# Designing a minibinder for an outer membrane lipoprotein-sorting protein

The target is an outer membrane lipoprotein-sorting protein from Opitutae.

Target sequence: MTAYLATNCKPPLLETTQTIRVAGRIDSGLANESFVLIKKQPNLMLFTIDRKTHQITFGVHGDKVWRRVRIPNRDDEFINIEGDEVYTWKSQARFYDRIIQAHLGDGSILNIEPSDWENIDCLKVKLKDGDGDRVDIYIDPLTMHPLAEEQYRDNGAVQQTKFSDYRDIDGMPIPFNMVTTVDGEVLNRIELESAALNTGIMSRLFEVPDSLL

Starting binder: SPDEKVRRLIAKFKRMIKRGPGSKNVIVTISIVAVNVLYDPEFSEKVKQEALDAFPELLKAYREEREKR

Computed backbone of the complex, before any changes:
């Protein structure tokens, strides 16, 4: 744990980091689209995706999860998000990675053991995240960077996210390339173009739209 | 064709969908694709309805909003 924090989020940075903004492209299989994701402690998030014909925003504010669609020259359209999608977006709004979150008491580390992953000698971290989901994380011990996360579903299916192209952002290494697969079939690809910490993002940006109150 | 691409994605997501632990990324991806399909005139009204019908519980609120219009 101490070596992981020393590389991935030194304690002073852990105590002072309030916001993150990332921007890049996401390929959902339908199209490759620009996005901006902003988060503020402890669990505020806005995820905006731009398409030529419209803009989508998914918002998380506490227990409230909502969606806005903005169409040129039309009133914005809003819905409250309910059901399983709520927990999904709340999970995405967690500020840190699963290992750091577990260190902060949101989830727990079950075991750490040597493991070979794709011909790389890794440290395998077995954890239960803040939602109770079992996750295995493969860490390169030379860099202490996560290379992959794997989740196993009740039917034995494997969801895997591979991380690469790590860049140092104000002392925090952030992967600029992420590929998610389910049983080897690609679900999505994310490529970051920028990331910034503590850029003065105001809490009022995350407020639930009045039309949904 | 754009519509055929959507139909192939629906089939893929159905194979992938698992409610509860381990399916969160699939749900997020479905939500993004569904909204993009519903709001882009490139896709036919028929395929938009096929998307809504494919995930009736997940996309219930999206269908209800569309019906108000």
């Amino acid at each position: 744990m101490t070596a992981y924090l020393a590389t991935n989020c030194k304690p002073p940075l852990l105590e002072t980091t309030q916001t993150i903004r990332v921007a890049g492209r996401i390929d959902s299989g339908l199209a490759n689209e620009s996005f901006v994701l902003i988060k503020k402690q402890p669990n505020l998030m806005l995820f905006t995706i731009d398409r030529k014909t419209h803009q989508i925003t998914f918002g998380v504010h506490g227990d409230k999860v909502w969606r806005r669609v903005r169409i040129p020259n039309r009133d914005d359209e809003f819905i409250n998000i309910e059901g399983d999608e709520v927990y999904t977006w709340k999970s995405q709004a967690r500020f840190y990675d699963r290992i750091i979150q577990a260190h902060l008491g949101d989830g727990s580390i079950l075991n750490i053991e040597p493991s070979d992953w794709e011909n790389i000698d890794c440290l395998k971290v077995k954890l239960k995240d803040g939602d109770g989901d079992r996750v295995d994380i493969y860490i390169d011990p030379l860099t202490m960077h996560p290379l992959a996360e794997e989740q196993y579903r009740d039917n034995g299916a494997v969801q895997q996210t591979k991380f690469s192209d790590y860049r140092d952002i104000d002392g925090m290494p952030i992967p600029f390339n992420m590929v998610t697969t389910v049983d080897g079939e690609v679900l999505n690809r994310i490529e970051l173009e920028s990331a910034a910490l503590n850029t003065g993002i105001m809490s009022r940006l995350f407020e639930v739209p009045d039309s949904l109150l | 064709s754009p519509d055929e691409k959507v139909r192939r994605l629906i089939a893929k997501f159905k194979r992938m969908i698992k409610r509860g632990p381990g399916s969160k990324n699939v749900i997020v991806t479905i939500s993004i694709v569904a909204v993009n399909v519903l709001y882009d005139p490139e896709f036919s009204e028929k395929v938009k309805q096929e998307a809504l019908d494919a995930f009736p519980e997940l996309l219930k609120a999206y269908r209800e909003e569309r019906e108000k219009r």

All structures and binding outcomes here come from computation, not measurement.

## Variant 1

Q: In the starting binder, our first template, K5 hydrogen-bonds to the backbone of target L30, I32 rests against target F47, I49 and F58, and Y39 lies along target H54, V69 and I71 while hydrogen-bonding to E77. What do K5F, I32V and Y39K do together?

A: They are predicted to weaken binding greatly. F5 loses the backbone bond, V32 no longer reaches target F47, and K39 forms a salt bridge with target E77 but leaves I71. Reduced nonpolar contact may contribute, though no single swap can be blamed.

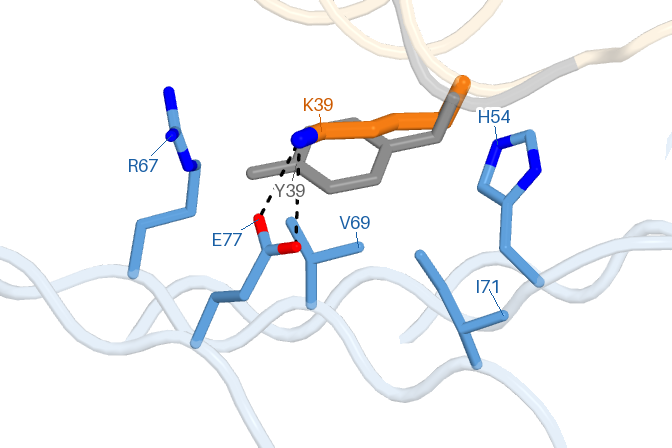
Y39K near target H54, V69, I71 and E77, with the old side chain gray, the new one orange and target residues blue. These views use one predicted model apiece and draw its polar contacts as dashes; the text goes by what most predictions agree on, which may be fewer bonds.

## Variant 2

Q: Binder S31 hydrogen-bonds to target E85. How does S31H compare?

A: It ranks about the same, so the template stays. Histidine keeps the bond and adds contact with target F58 and I81. There seems to be room for a larger polar side chain, but little reward for it.

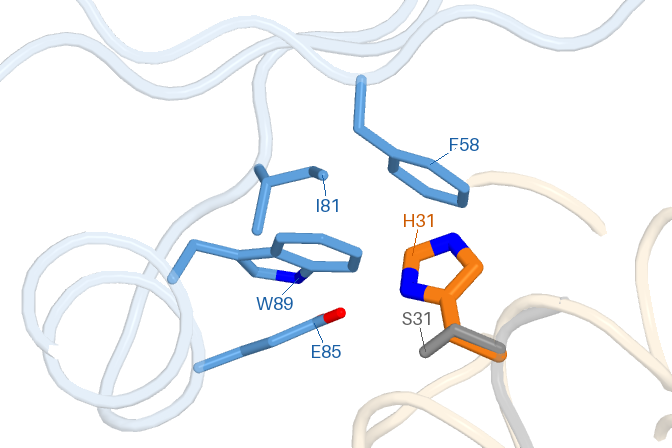
S31H beside target F58, I81, E85 and W89.

## Variant 3

Q: Binder L9 touches target G29 and L30, binder K12 meets target E185 and bonds to the V186 backbone, and binder I17 has no steady target contact. What follows from L9E, K12D and I17L?

A: This variant is predicted to bind worse. E9 retains only target L30, D12 loses steady contact, and L17 gains none. A short, negative aspartate plausibly suits the neighborhood of target E185 less well than lysine, although its effect is not isolated.

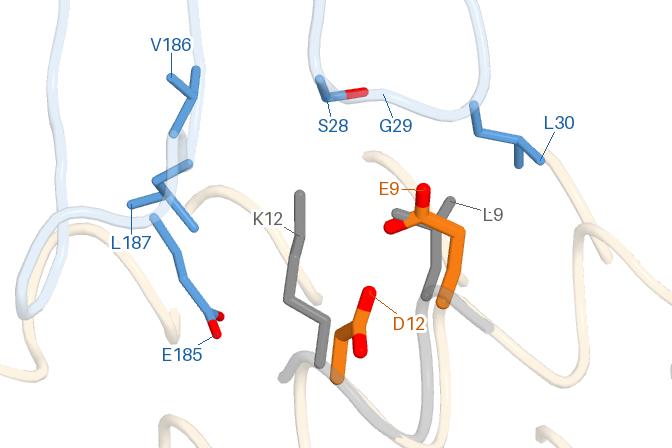
L9E and K12D with target G29, L30, E185 and V186.

## Variant 4

Q: G20, in the loop after the binder's first helix, has no steady contact with the target. What is the effect of G20M?

A: The swap is predicted to strengthen binding, and this variant becomes the template. Methionine reaches target Q151, R153, A157, Q159 and V182, while binder R19 and P21 gain hydrogen bonds to target N155 and R153, respectively. The long, flexible side chain probably covers surface that glycine leaves unused and helps seat the loop.

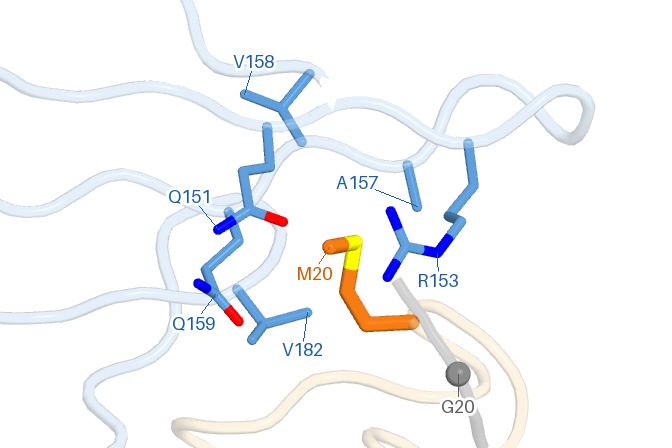
G20M among target Q151, R153, A157, Q159 and V182, with the old binder laid onto the new pose.

## Variant 5

Q: Binder L9 touches target G29 and L30, and binder Y62 leans on target R67. Binder R19 hydrogen-bonds to target N155, touches A157 and forms a salt bridge with D183. How do L9Y, R19I and Y62R fare?

A: The combination ranks lower than the template. Y9 adds a bond to the backbone of target G29, but I19 gives up the salt bridge and R62 only grazes target R67. The lost charge pair and the meeting of two arginines are both possible causes.

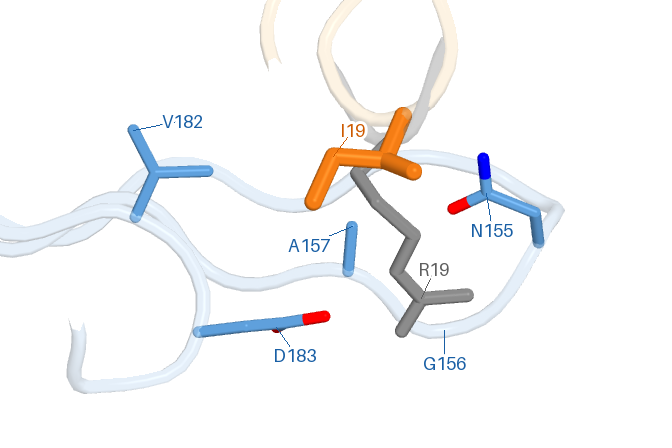
R19I near target N155, A157, V182 and D183.

## Variant 6

Q: Binder M16 touches target V182, E185 and L187. In the binder's second helix, V28 meets target T88, W89 and Q92, and V35 meets target I56 and R67. What happens with M16Q, V28Q and V35T?

A: Together they are expected to help, and all three join M20 in the template. Q16 bonds to the backbone of target E185 while still touching V182. Q28 bonds to the backbone of target T88 and stays against W89, and T35 keeps target I56. Glutamine's ability to reach backbone groups may explain the gain, but the credit belongs to the set.

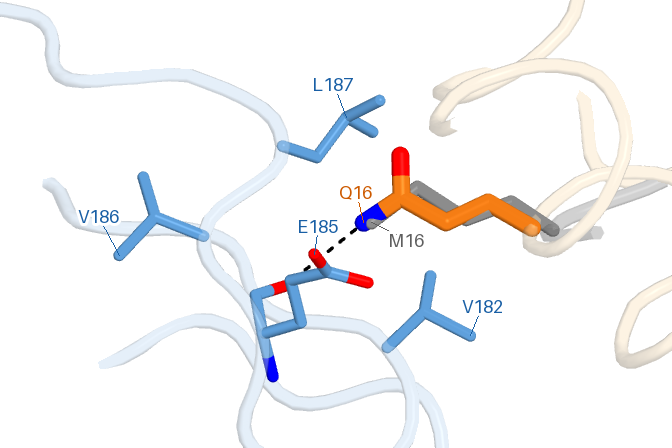
M16Q beside target V182, E185, V186 and L187.

## Variant 7

Q: L9, in the binder's first helix, lies against the target loop at G29 and L30. Does L9I matter?

A: Predicted binding is essentially unchanged, and the template keeps leucine. Isoleucine touches the same residues, suggesting that this spot accepts either branching pattern in a nonpolar side chain of this size.

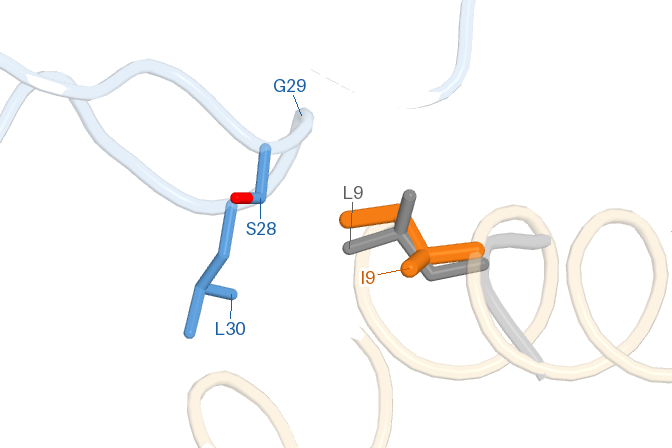
L9I next to target S28, G29 and L30.

## Variant 8

Q: Binder M20 spans target Q151, R153, A157, Q159 and V182, binder L58 touches target E85, and binder R69 forms a salt bridge with target E77. Where do M20I, L58S and R69Q leave the design?

A: It is predicted to bind worse. Binder I20 misses target Q151 and A157, S58 hardly reaches target E85, and Q69 has no steady partner. Each replacement is shorter than the original, so lost reach is a reasonable explanation, along with the missing charge.

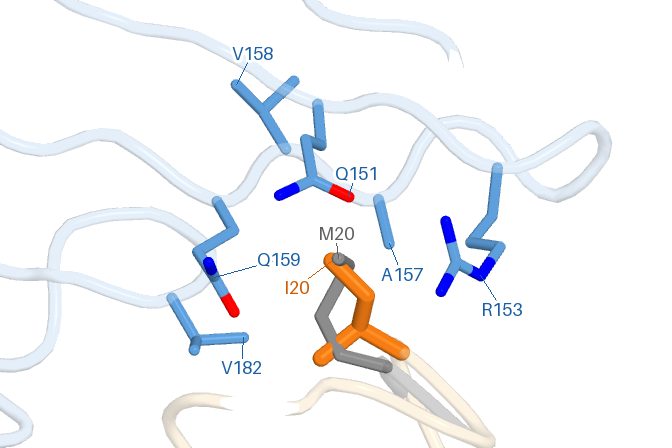
M20I with target Q151, R153, A157, Q159 and V182.

## Variant 9

Q: Binder Q16 touches target V182 and bonds to the backbone of target E185. What does Q16N do?

A: The ranking hardly moves, and Q16 stays. The shorter asparagine loses the bond and only brushes target V182 and L187. That bond therefore seems dispensable, a reason not to credit it with the gain in variant 6.

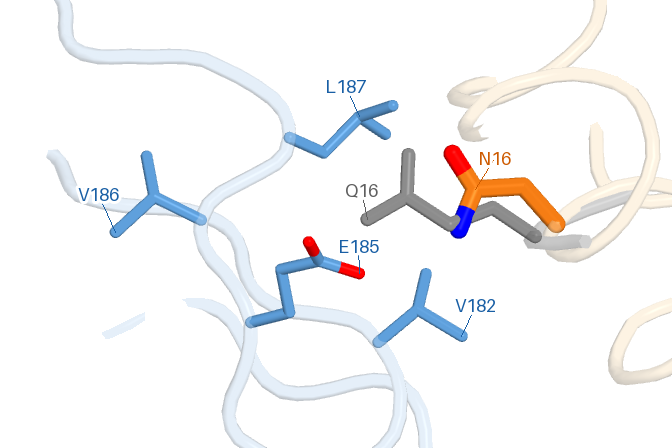
Q16N near target V182, E185 and L187.

## Variant 10

Q: Binder Q28 sits against target T88 and W89, bonding to the T88 backbone. How does Q28F compare?

A: It is expected neither to help nor to hurt, and is not carried forward. The ring gives up the bond and nestles against target I26, F47, W89 and Q92. Added nonpolar contact may offset the lost polar interaction.

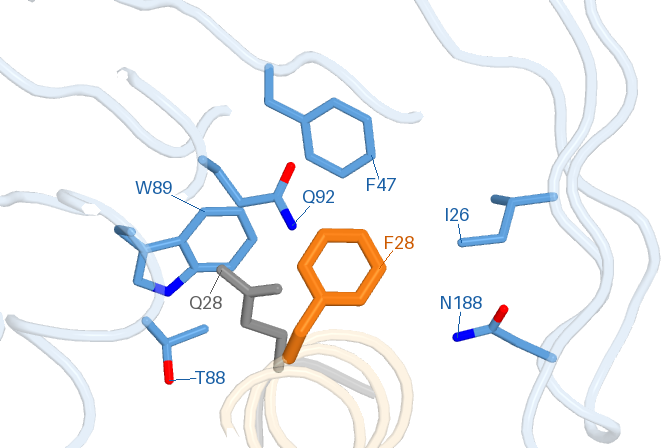
Q28F among target I26, F47, T88, W89 and Q92.

## Variant 11

Q: Binder K24 forms salt bridges with target D129, D131 and D133, bonds to S91, and lies along Y87 and T88, near the positive R98. Binder L58 and A61 touch target E85 and N80, respectively. What comes of K24I, L58Q and A61G?

A: The variant ranks far lower. The binder shifts position, putting I24 against target I20, F95 and M172 and Q58 against target I71 and R74, while G61 has no steady contact. Losing lysine's attraction to the aspartates could explain the move, though the other swaps may contribute.

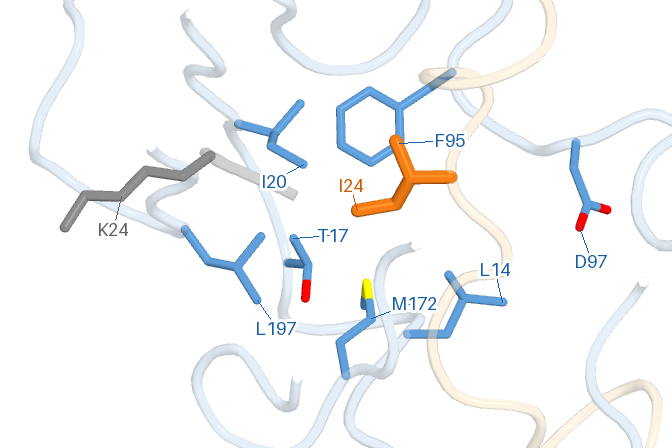
K24I with target I20, F95 and M172, the old binder laid onto the new pose.

## Variant 12

Q: In the template, binder K24 pairs with target D129, D131 and D133. What does K24F do alone?

A: Binding is predicted to weaken sharply. The variant cannot be placed on the target with confidence, so its contacts are unknown. Position 24 matters in its own right, probably because a nonpolar ring cannot replace lysine's salt bridges or hydrogen bond.

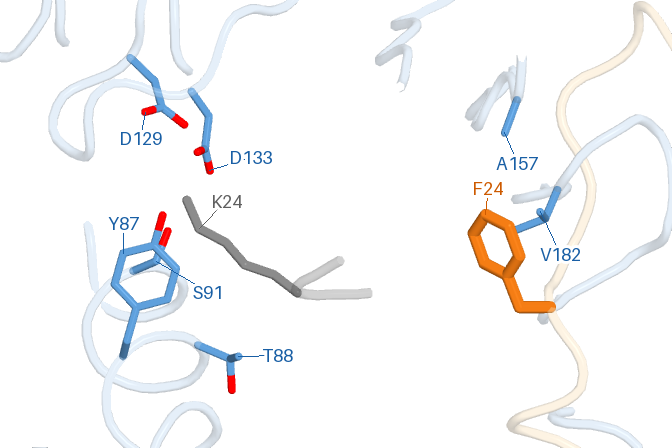
K24F near target Y87, T88, S91, D129 and D133, with the variant laid onto the earlier design's pose.

## Variant 13

Q: Binder F13 touches target L187, binder K24 engages the target's aspartate cluster, and binder I32 rests against target F47, I49 and F58. How do F13Y, K24L and I32R fare?

A: They are expected to hurt a great deal. Y13 bonds to the backbone of target S28, and R32 gains polar links to target S28 and E33, but L24 keeps only target T88. The new bonds apparently cannot make up for removing a charge from an acidic site and adding one beside the target's nonpolar I26, F47 and I49. Each swap's share is unresolved.

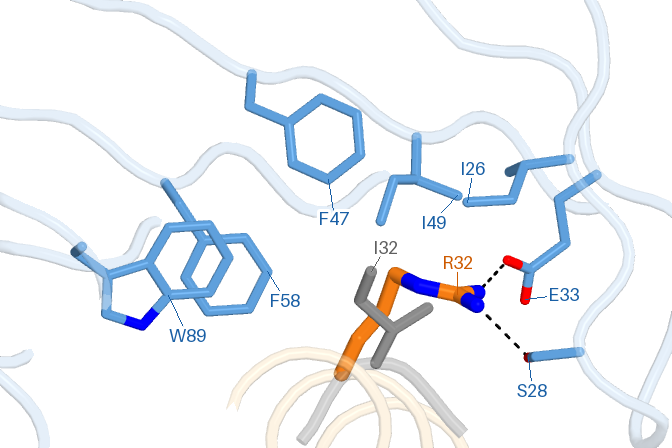
I32R among target I26, S28, E33, F47, I49 and F58.

## Variant 14

Q: F13, in the binder's first helix, leans on target L187. What follows from F13H?

A: The variant ranks about level with the template, which is retained. Histidine makes only glancing contact with target S28 and L187, so close contact from this position seems to add little.

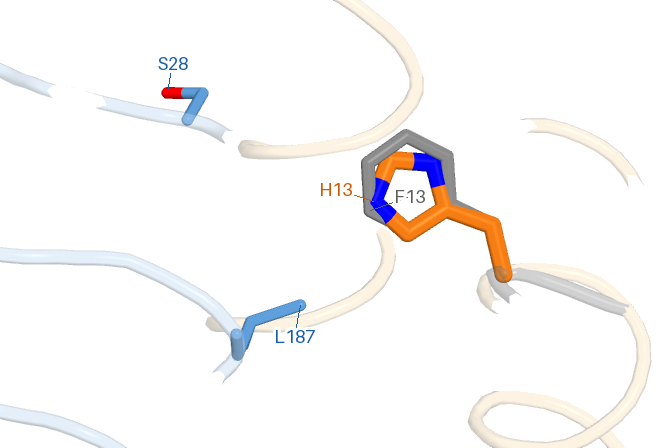
F13H beside target S28 and L187.

## Variant 15

Q: Binder K24 runs along target Y87, T88 and S91 to the aspartate cluster. What is the effect of K24Y?

A: It is predicted to bind worse, though the drop is smaller than with K24F. Tyrosine still touches target Y87, T88, S91 and D131 but forms no salt bridges. Its hydroxyl may make a ring more tolerable in this polar site without replacing the positive charge.

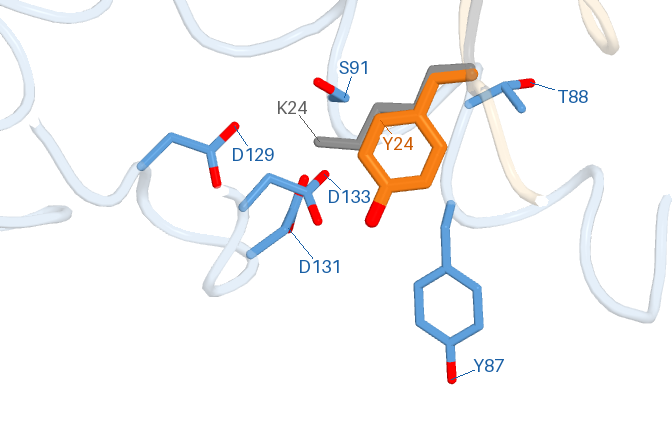
K24Y with target Y87, T88, S91, D129, D131 and D133.

## Variant 16

Q: V37, late in the binder's second helix, touches target L30. How does V37S compare?

A: It ranks lower, and valine stays. Serine scarcely meets target L30, and a new hydrogen bond between binder T35 and target R67 does not rescue it. A small polar side chain probably covers the target's leucine less well than valine does.

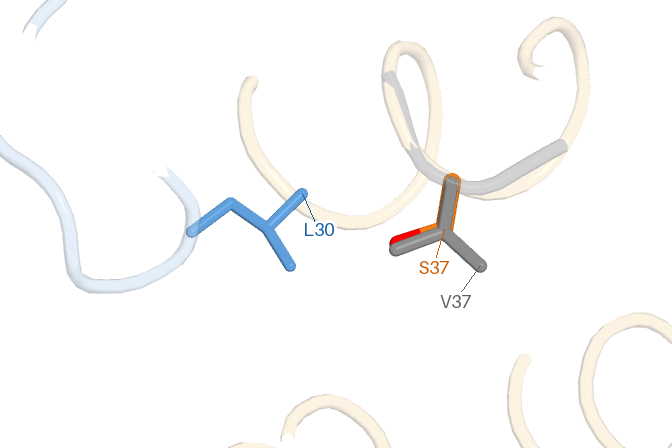
V37S next to target L30.

## The final design

The best design overall is variant 6, which carries M16Q, G20M, V28Q and V35T. It ranks higher than the starting binder, and its interface is predicted with confidence.

Final sequence: SPDEKVRRLIAKFKRQIKRMPGSKNVIQTISIVATNVLYDPEFSEKVKQEALDAFPELLKAYREEREKR

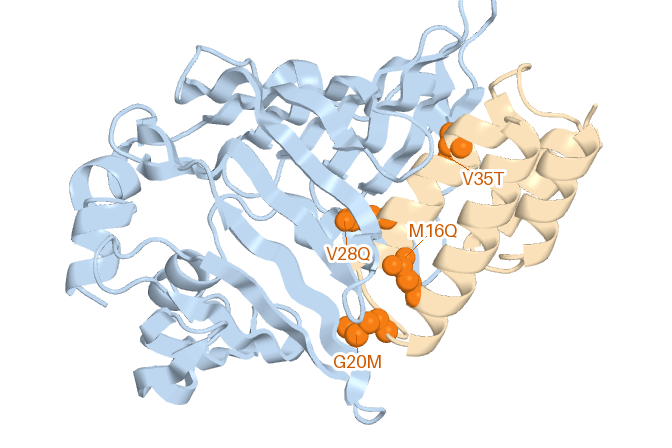
The whole final complex, with the target pale blue, the binder pale orange and the side chains that differ from the start as orange spheres.

## What this target wants

The predictions most clearly favor lysine at binder position 24, facing target D129, D131 and D133. Every replacement tried, alone or in company, is uncharged and ranks lower. They also favor methionine over glycine at binder position 20, where it reaches across the target's strands, and nonpolar valine over serine at 37, against target L30.

Binder Q16, Q28 and T35 are favored as a set, although asparagine at 16 or phenylalanine at 28 does about as well. Isoleucine at 9 and histidine at 13 or 31 are also tolerated, so a gained or lost contact need not change predicted binding.

Evidence for keeping binder K12 and R19 beside target E185 and D183, I32 on the nonpolar patch around target F47, and Y39 along target V69 and I71 is less direct, since each changes only in combinations. Overall, the predictions argue against removing positive charges that pair with target acids, shortening side chains that cover nonpolar surface, and placing charge on that surface.